Nanobody variants against a YHS domain-containing protein

The target is a YHS domain-containing protein from Alphaproteobacteria: MNKATLAAAMLIGFASMGTAVPAVAAPVWAGLLGTEAAVGGYDSVSYFTGKPVVGDDRFTAQYKGASFKFANAANLAAFKADPDRYAPQYGGHCAWAAANNYRFAGDPKVWKIVDGKLYLNYNRDVQVKWERDIPGLVKKGDINWTTLGR

The starting nanobody, numbered sequentially along its chain, is: QVQLVESGGGLVQAGGSLRLSCAASGNISSFKDYGWYRQTPGSQRELVATIFYYGSSNAGNTNYVDSVKGRFTISGDNAKNTVYLQMSSLKPEDTAVYYCNLDQFFLPSRTSDSYWGQGTQVTVSS

The predicted pose of the binder on its target:
């Protein structure tokens, strides 16, 4: 018989274990209520040319429960062809926080491409902390995200 | 405002141990990252170890630089806003002023602030 853990049975109030809060958790950050565009409305493909720009409401795609906006039809098409390539790691959540087994929003203006992957961070101070050991913190974040990202 | 007070530094022979303490007082956020840094004259402050807390849990997420792994342990008492650095197998190269740092995070604003203690001298003699 499925025994929901006591934490699972009381998941509405269960943040005491240091796990993600499931009631509002989503794989892609889309605002506090989950109703905002992914990546703060920035075109996630545009990061890969080094000049991130705000997307246009006419060029959108759904991915992992969130709406992504793009500056033009070409970027929309590129994203649709390979969304895992162009979507930010950790669903646009802070990479440093993911490495510390916690989730909070990344800032679309605080970013870095590492090994062809897009990472966001909480603010510039946190970006500096993350940049002290990108390989180690990405390794921790990738491991942690297998649970945090659900 | 936050104040950090380090203690526990001193002179110790190589191979010895010391335990540093850092007590934080003031308006302490439930989202925070404590750090121990060290600095020798003419050099930049170097990170040694961190412990990150979320909420009231005493289970912190720790990180260490490679040069101290296996010799130093960061720990804390989150309820007392106090963190410790247990240093073992000390080497002359560990001689430095050790600083406590606190980075605090505020949601949903994405703002943060950072505080430093005044430092405590650790001297490891041959």
């Amino acid at each position: 018989m499925n025994k929901a853990t006591l934490a699972a049975a009381m998941l509405i109030g269960f943040a005491s274990m240091g796990t993600a809060v499931p009631a509002v958790a989503a794989p892609v950050w889309a605002g506090l209520l989950g109703t905002e565009a992914a990546v703060g409305g920035y075109d996630s493909v545009s990061y890969f040319t080094g000049k991130p720009v705000v997307g246009d409401d006419r060029f959108t795609a759904q991915y992992k429960g969130a709406s992504f906006k793009f500056a033009n039809a070409a970027n929309l098409a590129a994203f649709k062809a390979d969304p895992d390539r162009y979507a930010p790691q950790y669903g646009g959540h802070c990479a440093w926080a993911a490495a510390n087994n916690y989730r909070f929003a990344g800032d679309p203006k605080v970013w870095k491409i590492v090994d062809g992957k897009l990472y966001l961070n909480y603010n510039r101070d946190v970006q500096v902390k993350w940049e002290r050991d990108i390989p180690g913190l990405v390794k921790k974040g990738d491991i942690n995200w297998t649970t945090l990202g659900r | 405002q936050v104040q950090l007070v380090e203690s526990g530094g001193g002179l110790v022979q190589a191979g010895g141990s010391l335990r540093l303490s850092c007590a934080a007082s003031g308006n302490i956020s439930s989202f925070k990252d404590y750090g121990w840094y060290r600095q020798t004259p003419g050099s930049q402050r170097e990170l040694v170890a961190t412990i990150f807390y979320y909420g009231s849990s005493n289970a912190g997420n720790t990180n260490y630089v490679d040069s101290v792994k296996g010799r130093f342990t960061i720990s804390g008492d989150n309820a007392k806003n106090t963190v410790y650095l247990q240093m073992s197998s000390l080497k002359p190269e560990d001689t430095a002023v050790y600083y406590c740092n606190l980075d605090q995070f505020f949601l949903p604003s994405r703002t943060s602030d950072s505080y430093w203690g005044q430092g405590t001298q650790v001297t490891v003699s041959s």

Every structure and outcome here is a computed prediction, and none has been confirmed by experiment.

The first variant changes the nanobody's Phe52 to Pro, Phe105 to Tyr and Arg110 to Lys, and is predicted to impair binding greatly relative to the starting design, which serves as the reference. In the reference, Phe52 (CDR2) rests on target Trp96 and Asn100, Phe105 (CDR3) on target Trp96 and Val126, and Arg110 (CDR3) reaches target Gly106, Asp107, Tyr122 and Asn123. The variant cannot be placed reliably, and no single swap can be blamed.

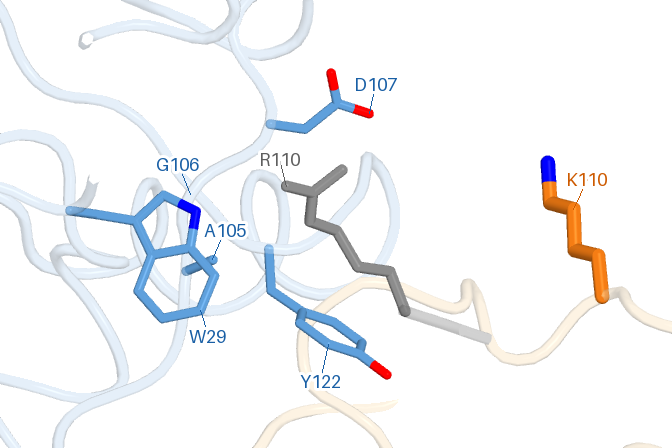
Arg110 to Lys, overlaid on the reference pose, with the old side chain gray, the new one orange and target Gly106, Asp107 and Tyr122 blue. Each close-up shows one of several predicted models, with close polar atoms joined by dashes; the description keeps to bonds found in a majority of the models.

Combining Phe31 to Tyr, Asp33 to Glu and Ser112 to Thr is expected to reduce affinity. In the reference's CDR1, Phe31 touches target Tyr102 and Asp33 forms a salt bridge with target Lys129, while Ser112 in CDR3 hydrogen-bonds to target Asn123 and Asp125. All three swaps are conservative, but the variant has no dependable pose to show what upsets the fit.

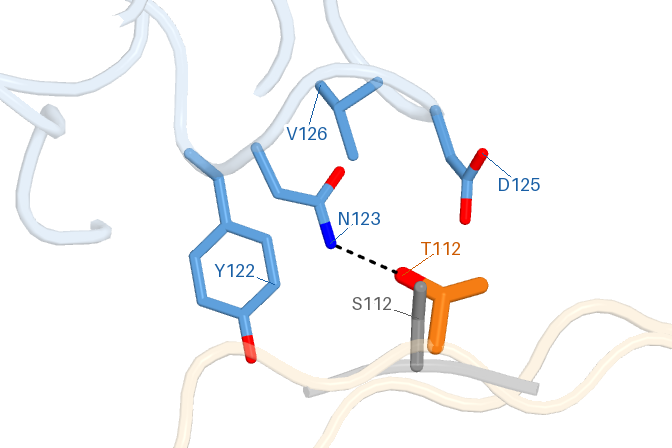
Ser112 to Thr beside target Tyr122, Asn123, Asp125 and Val126.

On its own, Phe31 to Tyr is predicted to impair binding. The ring moves from target Tyr102 to target Phe104 and the nanobody shifts. Phe52 and Phe105 pick up aromatic contacts, but hydrogen bonds from Tyr37 to target Arg132, Thr62 to target Lys140 and Arg110 to target Tyr122 disappear. The added hydroxyl may be awkward to accommodate at this aromatic patch.

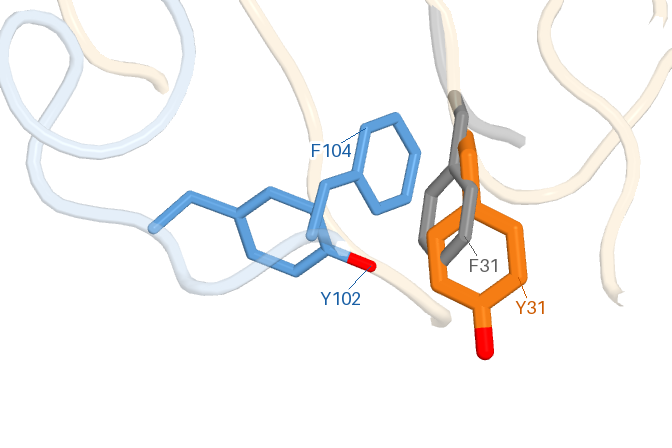
Phe31 to Tyr with target Tyr102 and Phe104.

Ser112 to Leu is expected to reduce affinity sharply, and leaves the complex without a trustworthy arrangement. Leucine is bulkier and cannot make serine's side-chain hydrogen bonds to target Asn123 and Asp125, which suggests that this site suits a small polar residue.

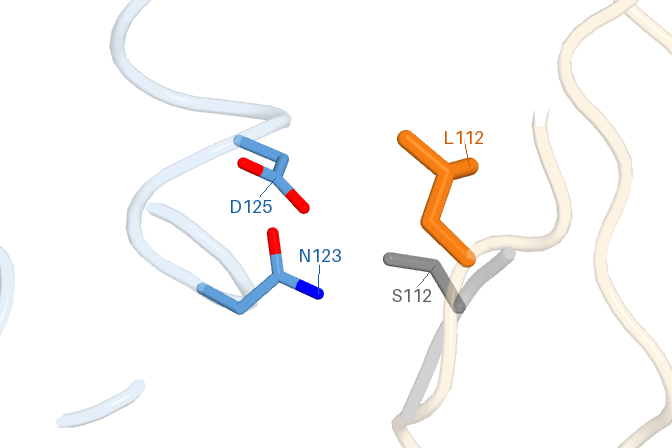
Ser112 to Leu near target Asn123 and Asp125.

The pairing of Phe105 to Arg with Arg110 to Leu is predicted to impair binding severely. One swap brings a charge to the hydrophobic contact with target Trp96 and Val126, and the other removes the charged group near target Gly106 and Asp107. Either could be costly, and the model settles on no pose that would tell them apart.

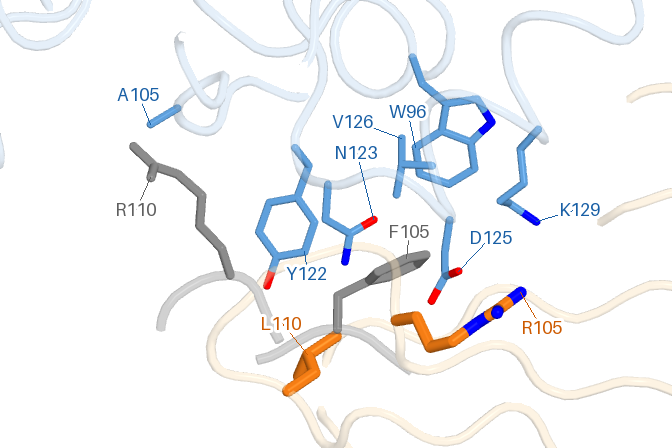
Phe105 to Arg and Arg110 to Leu on the reference pose, with target Trp96, Tyr122, Val126 and Lys129.

With Tyr54 to Trp and Arg110 to Trp, the variant is expected to reduce affinity by a wide margin. Tyr54 in CDR2 lies against target Tyr102, and Arg110 runs along target Asp107 and Tyr122. The new placement is uncertain, but rigid indole rings may be too bulky for one or both sites.

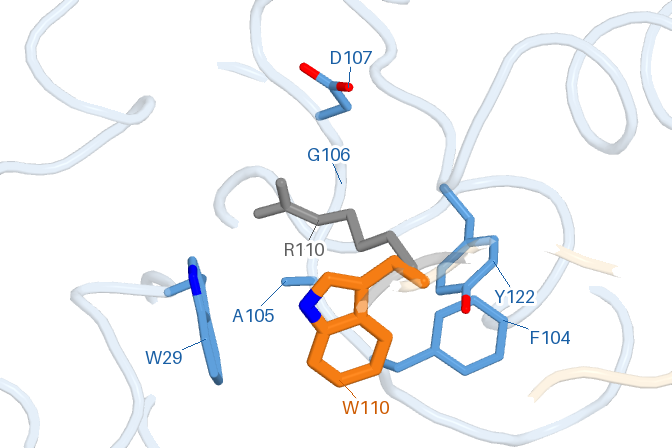
Arg110 to Trp, superimposed on the reference pose, among target Phe104, Gly106, Asp107 and Tyr122.

Phe52 to Arg is predicted to impair binding greatly, with no convincing complex emerging. The phenyl ring normally covers target Trp96 and Asn100 on a helix. A flexible, charged side chain is probably a poor substitute for that flat, nonpolar surface.

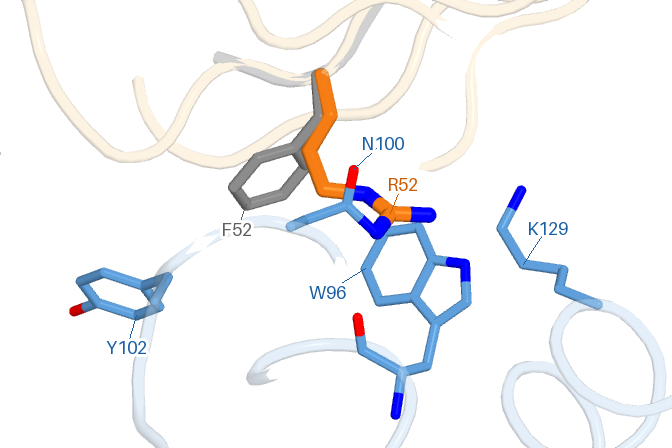
Phe52 to Arg in the reference pose, with target Trp96, Asn100, Tyr102 and Lys129.

Swapping Phe31 to Arg and Phe106 to Arg is expected to reduce affinity substantially. Phe31 loses the ring that meets target Tyr102. Phe106 in CDR3 bonds to target Tyr122 through its backbone, which arginine could in principle also do, though the swap might disturb the loop. The resulting pose is too uncertain to check either effect.

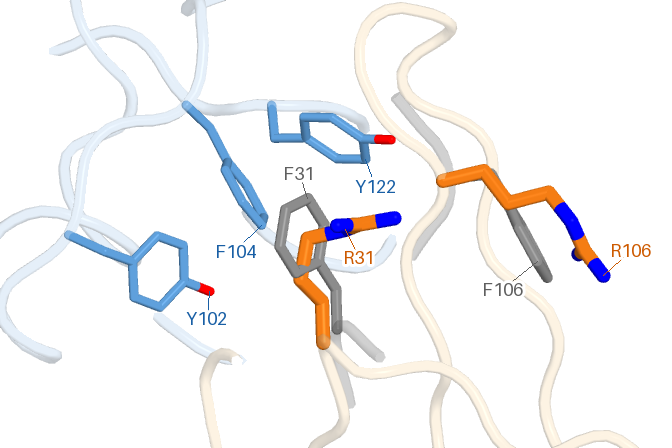
Phe31 to Arg and Phe106 to Arg, with target Tyr102, Phe104 and Tyr122.

The single swap Arg110 to Asn is predicted to impair binding. Asparagine still engages target Tyr122 and Asn123, but no longer reaches Asp107 or the Gly106 backbone on the target. New contacts from Phe52 to target Tyr102 and Asn63 to target Asn100 do not compensate. Arginine's length and positive charge seem useful beside this acidic loop residue.

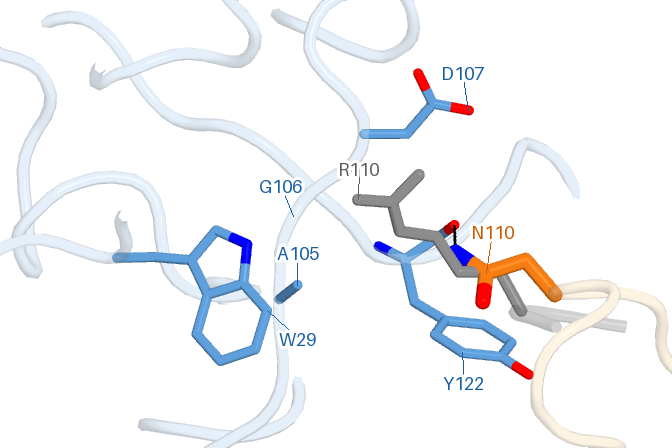
Arg110 to Asn with target Gly106, Asp107 and Tyr122.

Arg110 to Leu together with Ser112 to Asn is expected to reduce affinity steeply, and the model finds no credible docking. Asparagine could still hydrogen-bond near target Asn123 and Asp125, whereas leucine offers nothing polar to target Asp107. The loss of arginine is a plausible cause, though it is not isolated here.

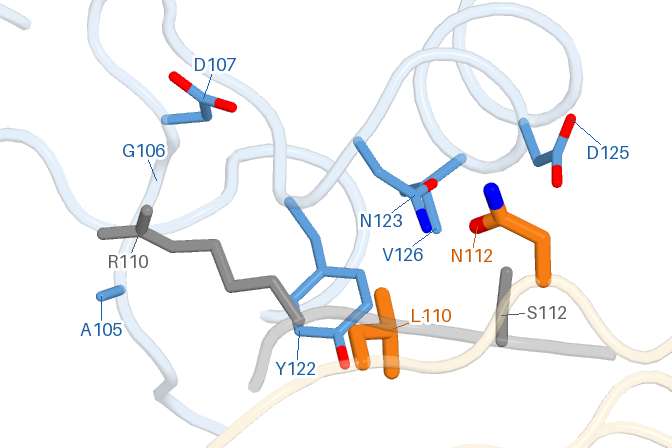
Arg110 to Leu and Ser112 to Asn, laid over the reference pose, with target Asp107, Tyr122, Asn123 and Asp125.

A variant carrying Tyr54 to Asp, Phe106 to Ser and Pro108 to Ile is predicted to impair binding heavily. Aspartate puts a negative charge where a ring met target Tyr102. The other swaps alter CDR3, where Phe106 makes its backbone bond and Pro108 only grazes target Leu32. Without a reliable structure, the cause stays open.

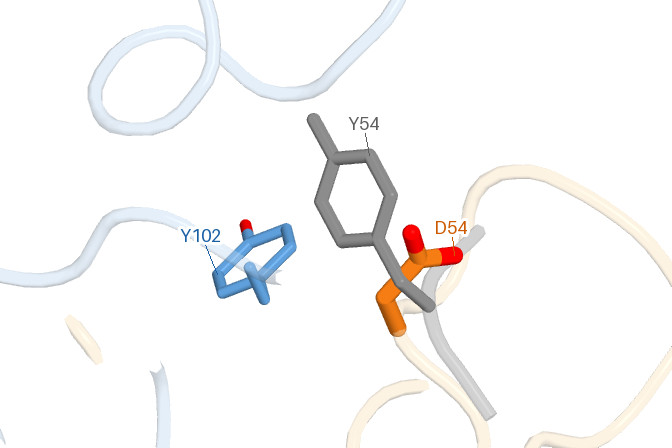
Tyr54 to Asp next to target Tyr102.

Leu107 to Pro with Ser112 to Thr is expected to enhance affinity greatly, and this variant becomes the reference. Pro107 in CDR3 keeps leucine's contact with target Phe104 while giving up target Tyr122. Thr112 keeps the hydrogen bond to target Asn123 and now rests against target Asp125. Elsewhere, Phe31 reaches target Phe104, Asn63 bonds to target Asn100, and Asp103 adds packing against target Lys129. Proline may steady the loop and threonine may fill its site better, but their contributions cannot be separated.

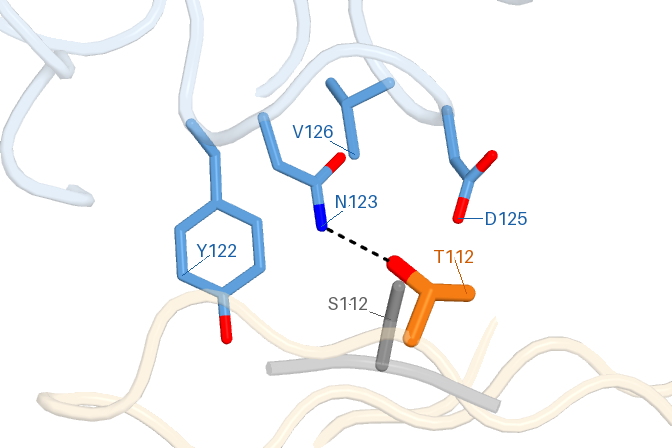
Ser112 to Thr amid target Tyr122, Asn123, Asp125 and Val126.

Against this reference, Phe31 to Tyr, Asp33 to Glu and Thr111 to Ser together are predicted to impair binding. Tyr31 keeps its packing and gains a hydrogen bond to target Tyr102, Glu33 retains the salt bridge to target Lys129, and Ser111 in CDR3 preserves the backbone bond to target Tyr122. These contacts do not explain the decline, although Tyr31 is also unfavorable alone in the starting design.

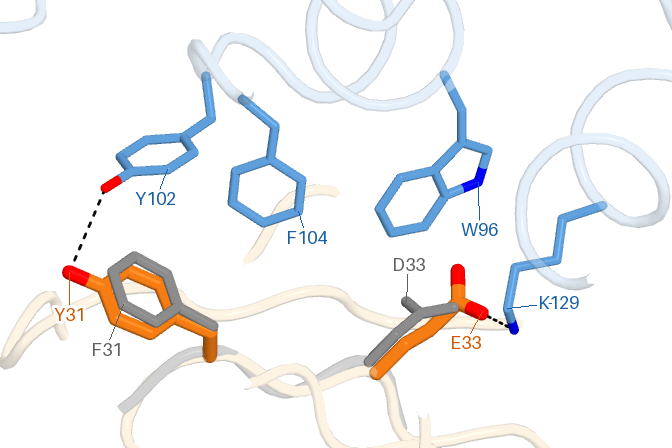
Phe31 to Tyr and Asp33 to Glu, with target Trp96, Tyr102, Phe104 and Lys129.

The set Asp33 to Glu, Tyr54 to Ala and Pro108 to Arg is predicted to improve binding, and all three are carried into a new reference. Glu33 still lies on target Trp96 and pairs with target Lys129, Ala54 still touches target Tyr102, and position 108 has no lasting target contact before or after. Thr112 trades its hydrogen bond from target Asn123 to Asp125, and Arg110 loses its bond to target Gly106. The source of the gain is unclear, but position 54 evidently can do without a ring.

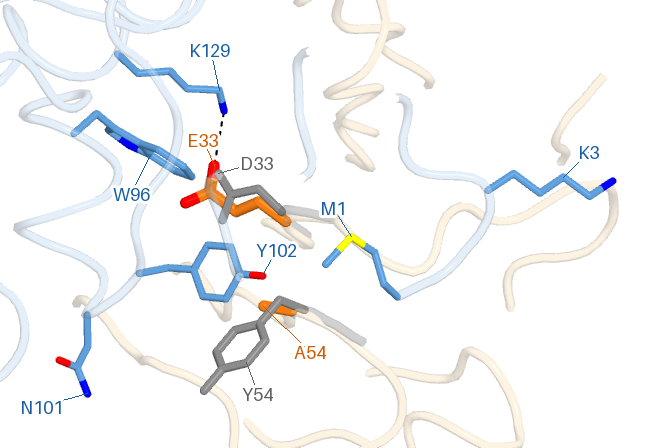
Asp33 to Glu and Tyr54 to Ala, with target Trp96, Asn101, Tyr102 and Lys129.

Making the swaps Glu33 to Val, Pro107 to Leu and Thr112 to Ser is expected to reduce affinity drastically. Val33 cannot pair with target Lys129 and sits on target Tyr102 instead. Leu107 still meets target Phe104, and Ser112 bonds to target Asn123 in place of Asp125. The nanobody slides, forming new framework contacts but separating Phe31 from target Tyr102, Phe52 from target Trp96, and Tyr37 from its hydrogen bond with target Arg132. Both the missing salt bridge and the return to the starting CDR3 residues may contribute.

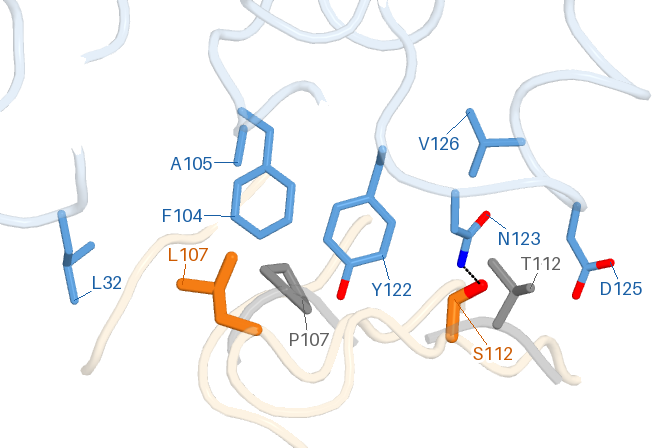
Pro107 to Leu and Thr112 to Ser, with target Phe104, Tyr122, Asn123 and Asp125.

Thr112 to Asn alone is expected to enhance affinity, so it joins the reference. Threonine leans on target Tyr122 and bonds to target Asp125, whereas asparagine bonds to target Asn123. An amide can both donate and accept hydrogen bonds and may meet that partner at a better angle. Serine also reaches Asn123, so the bond by itself is not a full explanation.

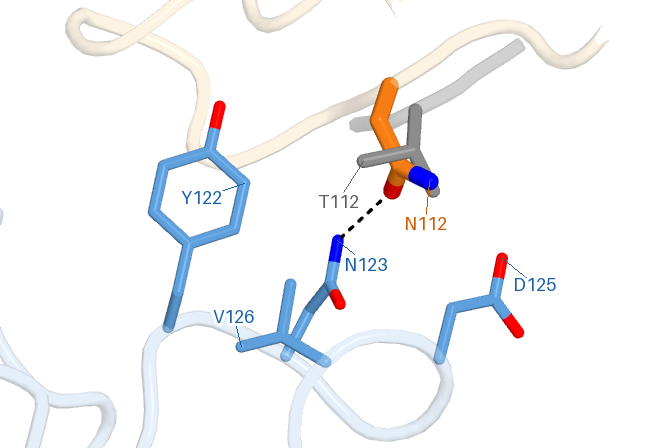
Thr112 to Asn alongside target Tyr122, Asn123, Asp125 and Val126.

Changing Phe31 to Asn, Phe105 to Gly and Asn112 to Ile is predicted to impair binding profoundly, and yields no well-defined complex. Phe31 had covered target Tyr102 and Phe104, and Phe105 had nestled among target Trp96, Phe104, Tyr122 and Val126. The variant removes both rings along with the amide that bonds to target Asn123, and any of these losses could matter.

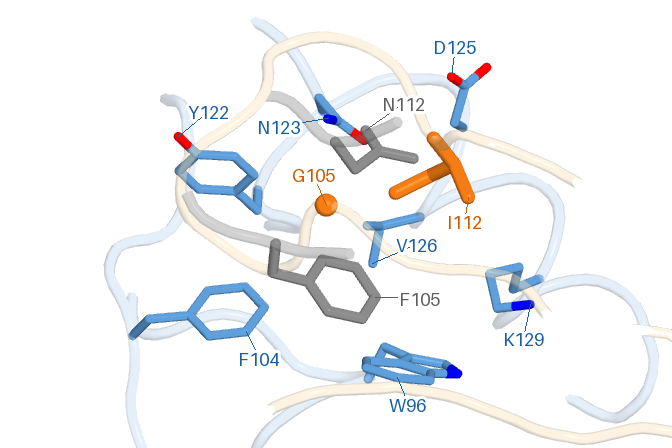
Phe105 to Gly and Asn112 to Ile, with target Trp96, Phe104, Tyr122, Asn123 and Val126.

Glu33 to Val plus Ala54 to Pro is expected to reduce affinity greatly. Valine again removes the acid facing target Lys129, while proline may distort CDR2 where it meets target Tyr102. The binding arrangement is unresolved, so both explanations remain tentative.

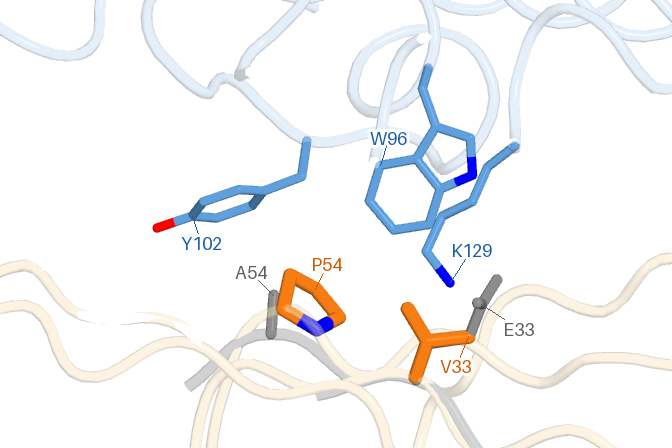
Glu33 to Val and Ala54 to Pro, placed on the reference pose, with target Trp96, Tyr102 and Lys129.

The best design overall carries Asp33 to Glu, Tyr54 to Ala, Leu107 to Pro, Pro108 to Arg and Ser112 to Asn. It is predicted to improve binding greatly over the start, and its interface is modelled with confidence. Its sequence is: QVQLVESGGGLVQAGGSLRLSCAASGNISSFKEYGWYRQTPGSQRELVATIFYAGSSNAGNTNYVDSVKGRFTISGDNAKNTVYLQMSSLKPEDTAVYYCNLDQFFPRSRTNDSYWGQGTQVTVSS

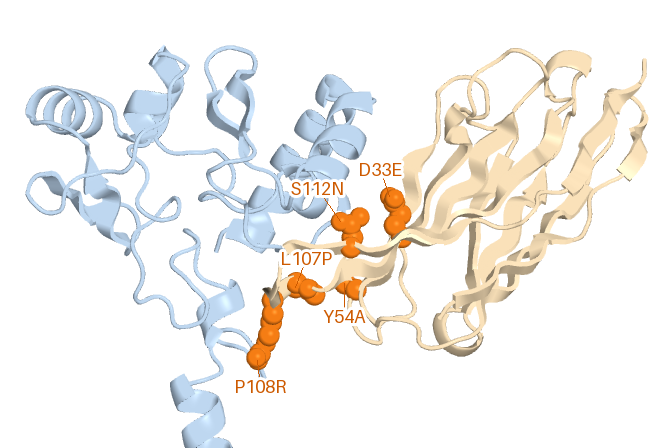
The whole final complex, with the target pale blue, the nanobody pale orange and the side chains that differ from the start as orange spheres.

The predictions favor a binder that covers the target's aromatic surface of Trp96, Tyr102, Phe104 and Tyr122 with phenylalanines at 31, 52 and 105. Tyr31 and Arg52 are each unfavorable alone, while the case for Phe105 rests on its contacts and on combined swaps. Proline at 107 and alanine at 54 fit beside this surface, though neither is tested alone.

Around it, the predictions favor an acid at 33 for target Lys129, arginine at 110 for target Asp107 and Tyr122, and a compact polar residue at 112, with asparagine the preferred partner for target Asn123. The backbone at 106 and 111 bonds to target Tyr122. Asp103 also pairs with target Lys129, and framework residues Tyr37, Asn61, Thr62 and Asn63 hold target Arg132, Asn100 and Lys140, although these positions are never varied. The changes to avoid are putting charges in place of the central phenylalanines, removing the acid at 33, replacing Arg110, and placing a bulky hydrophobic side chain at 112.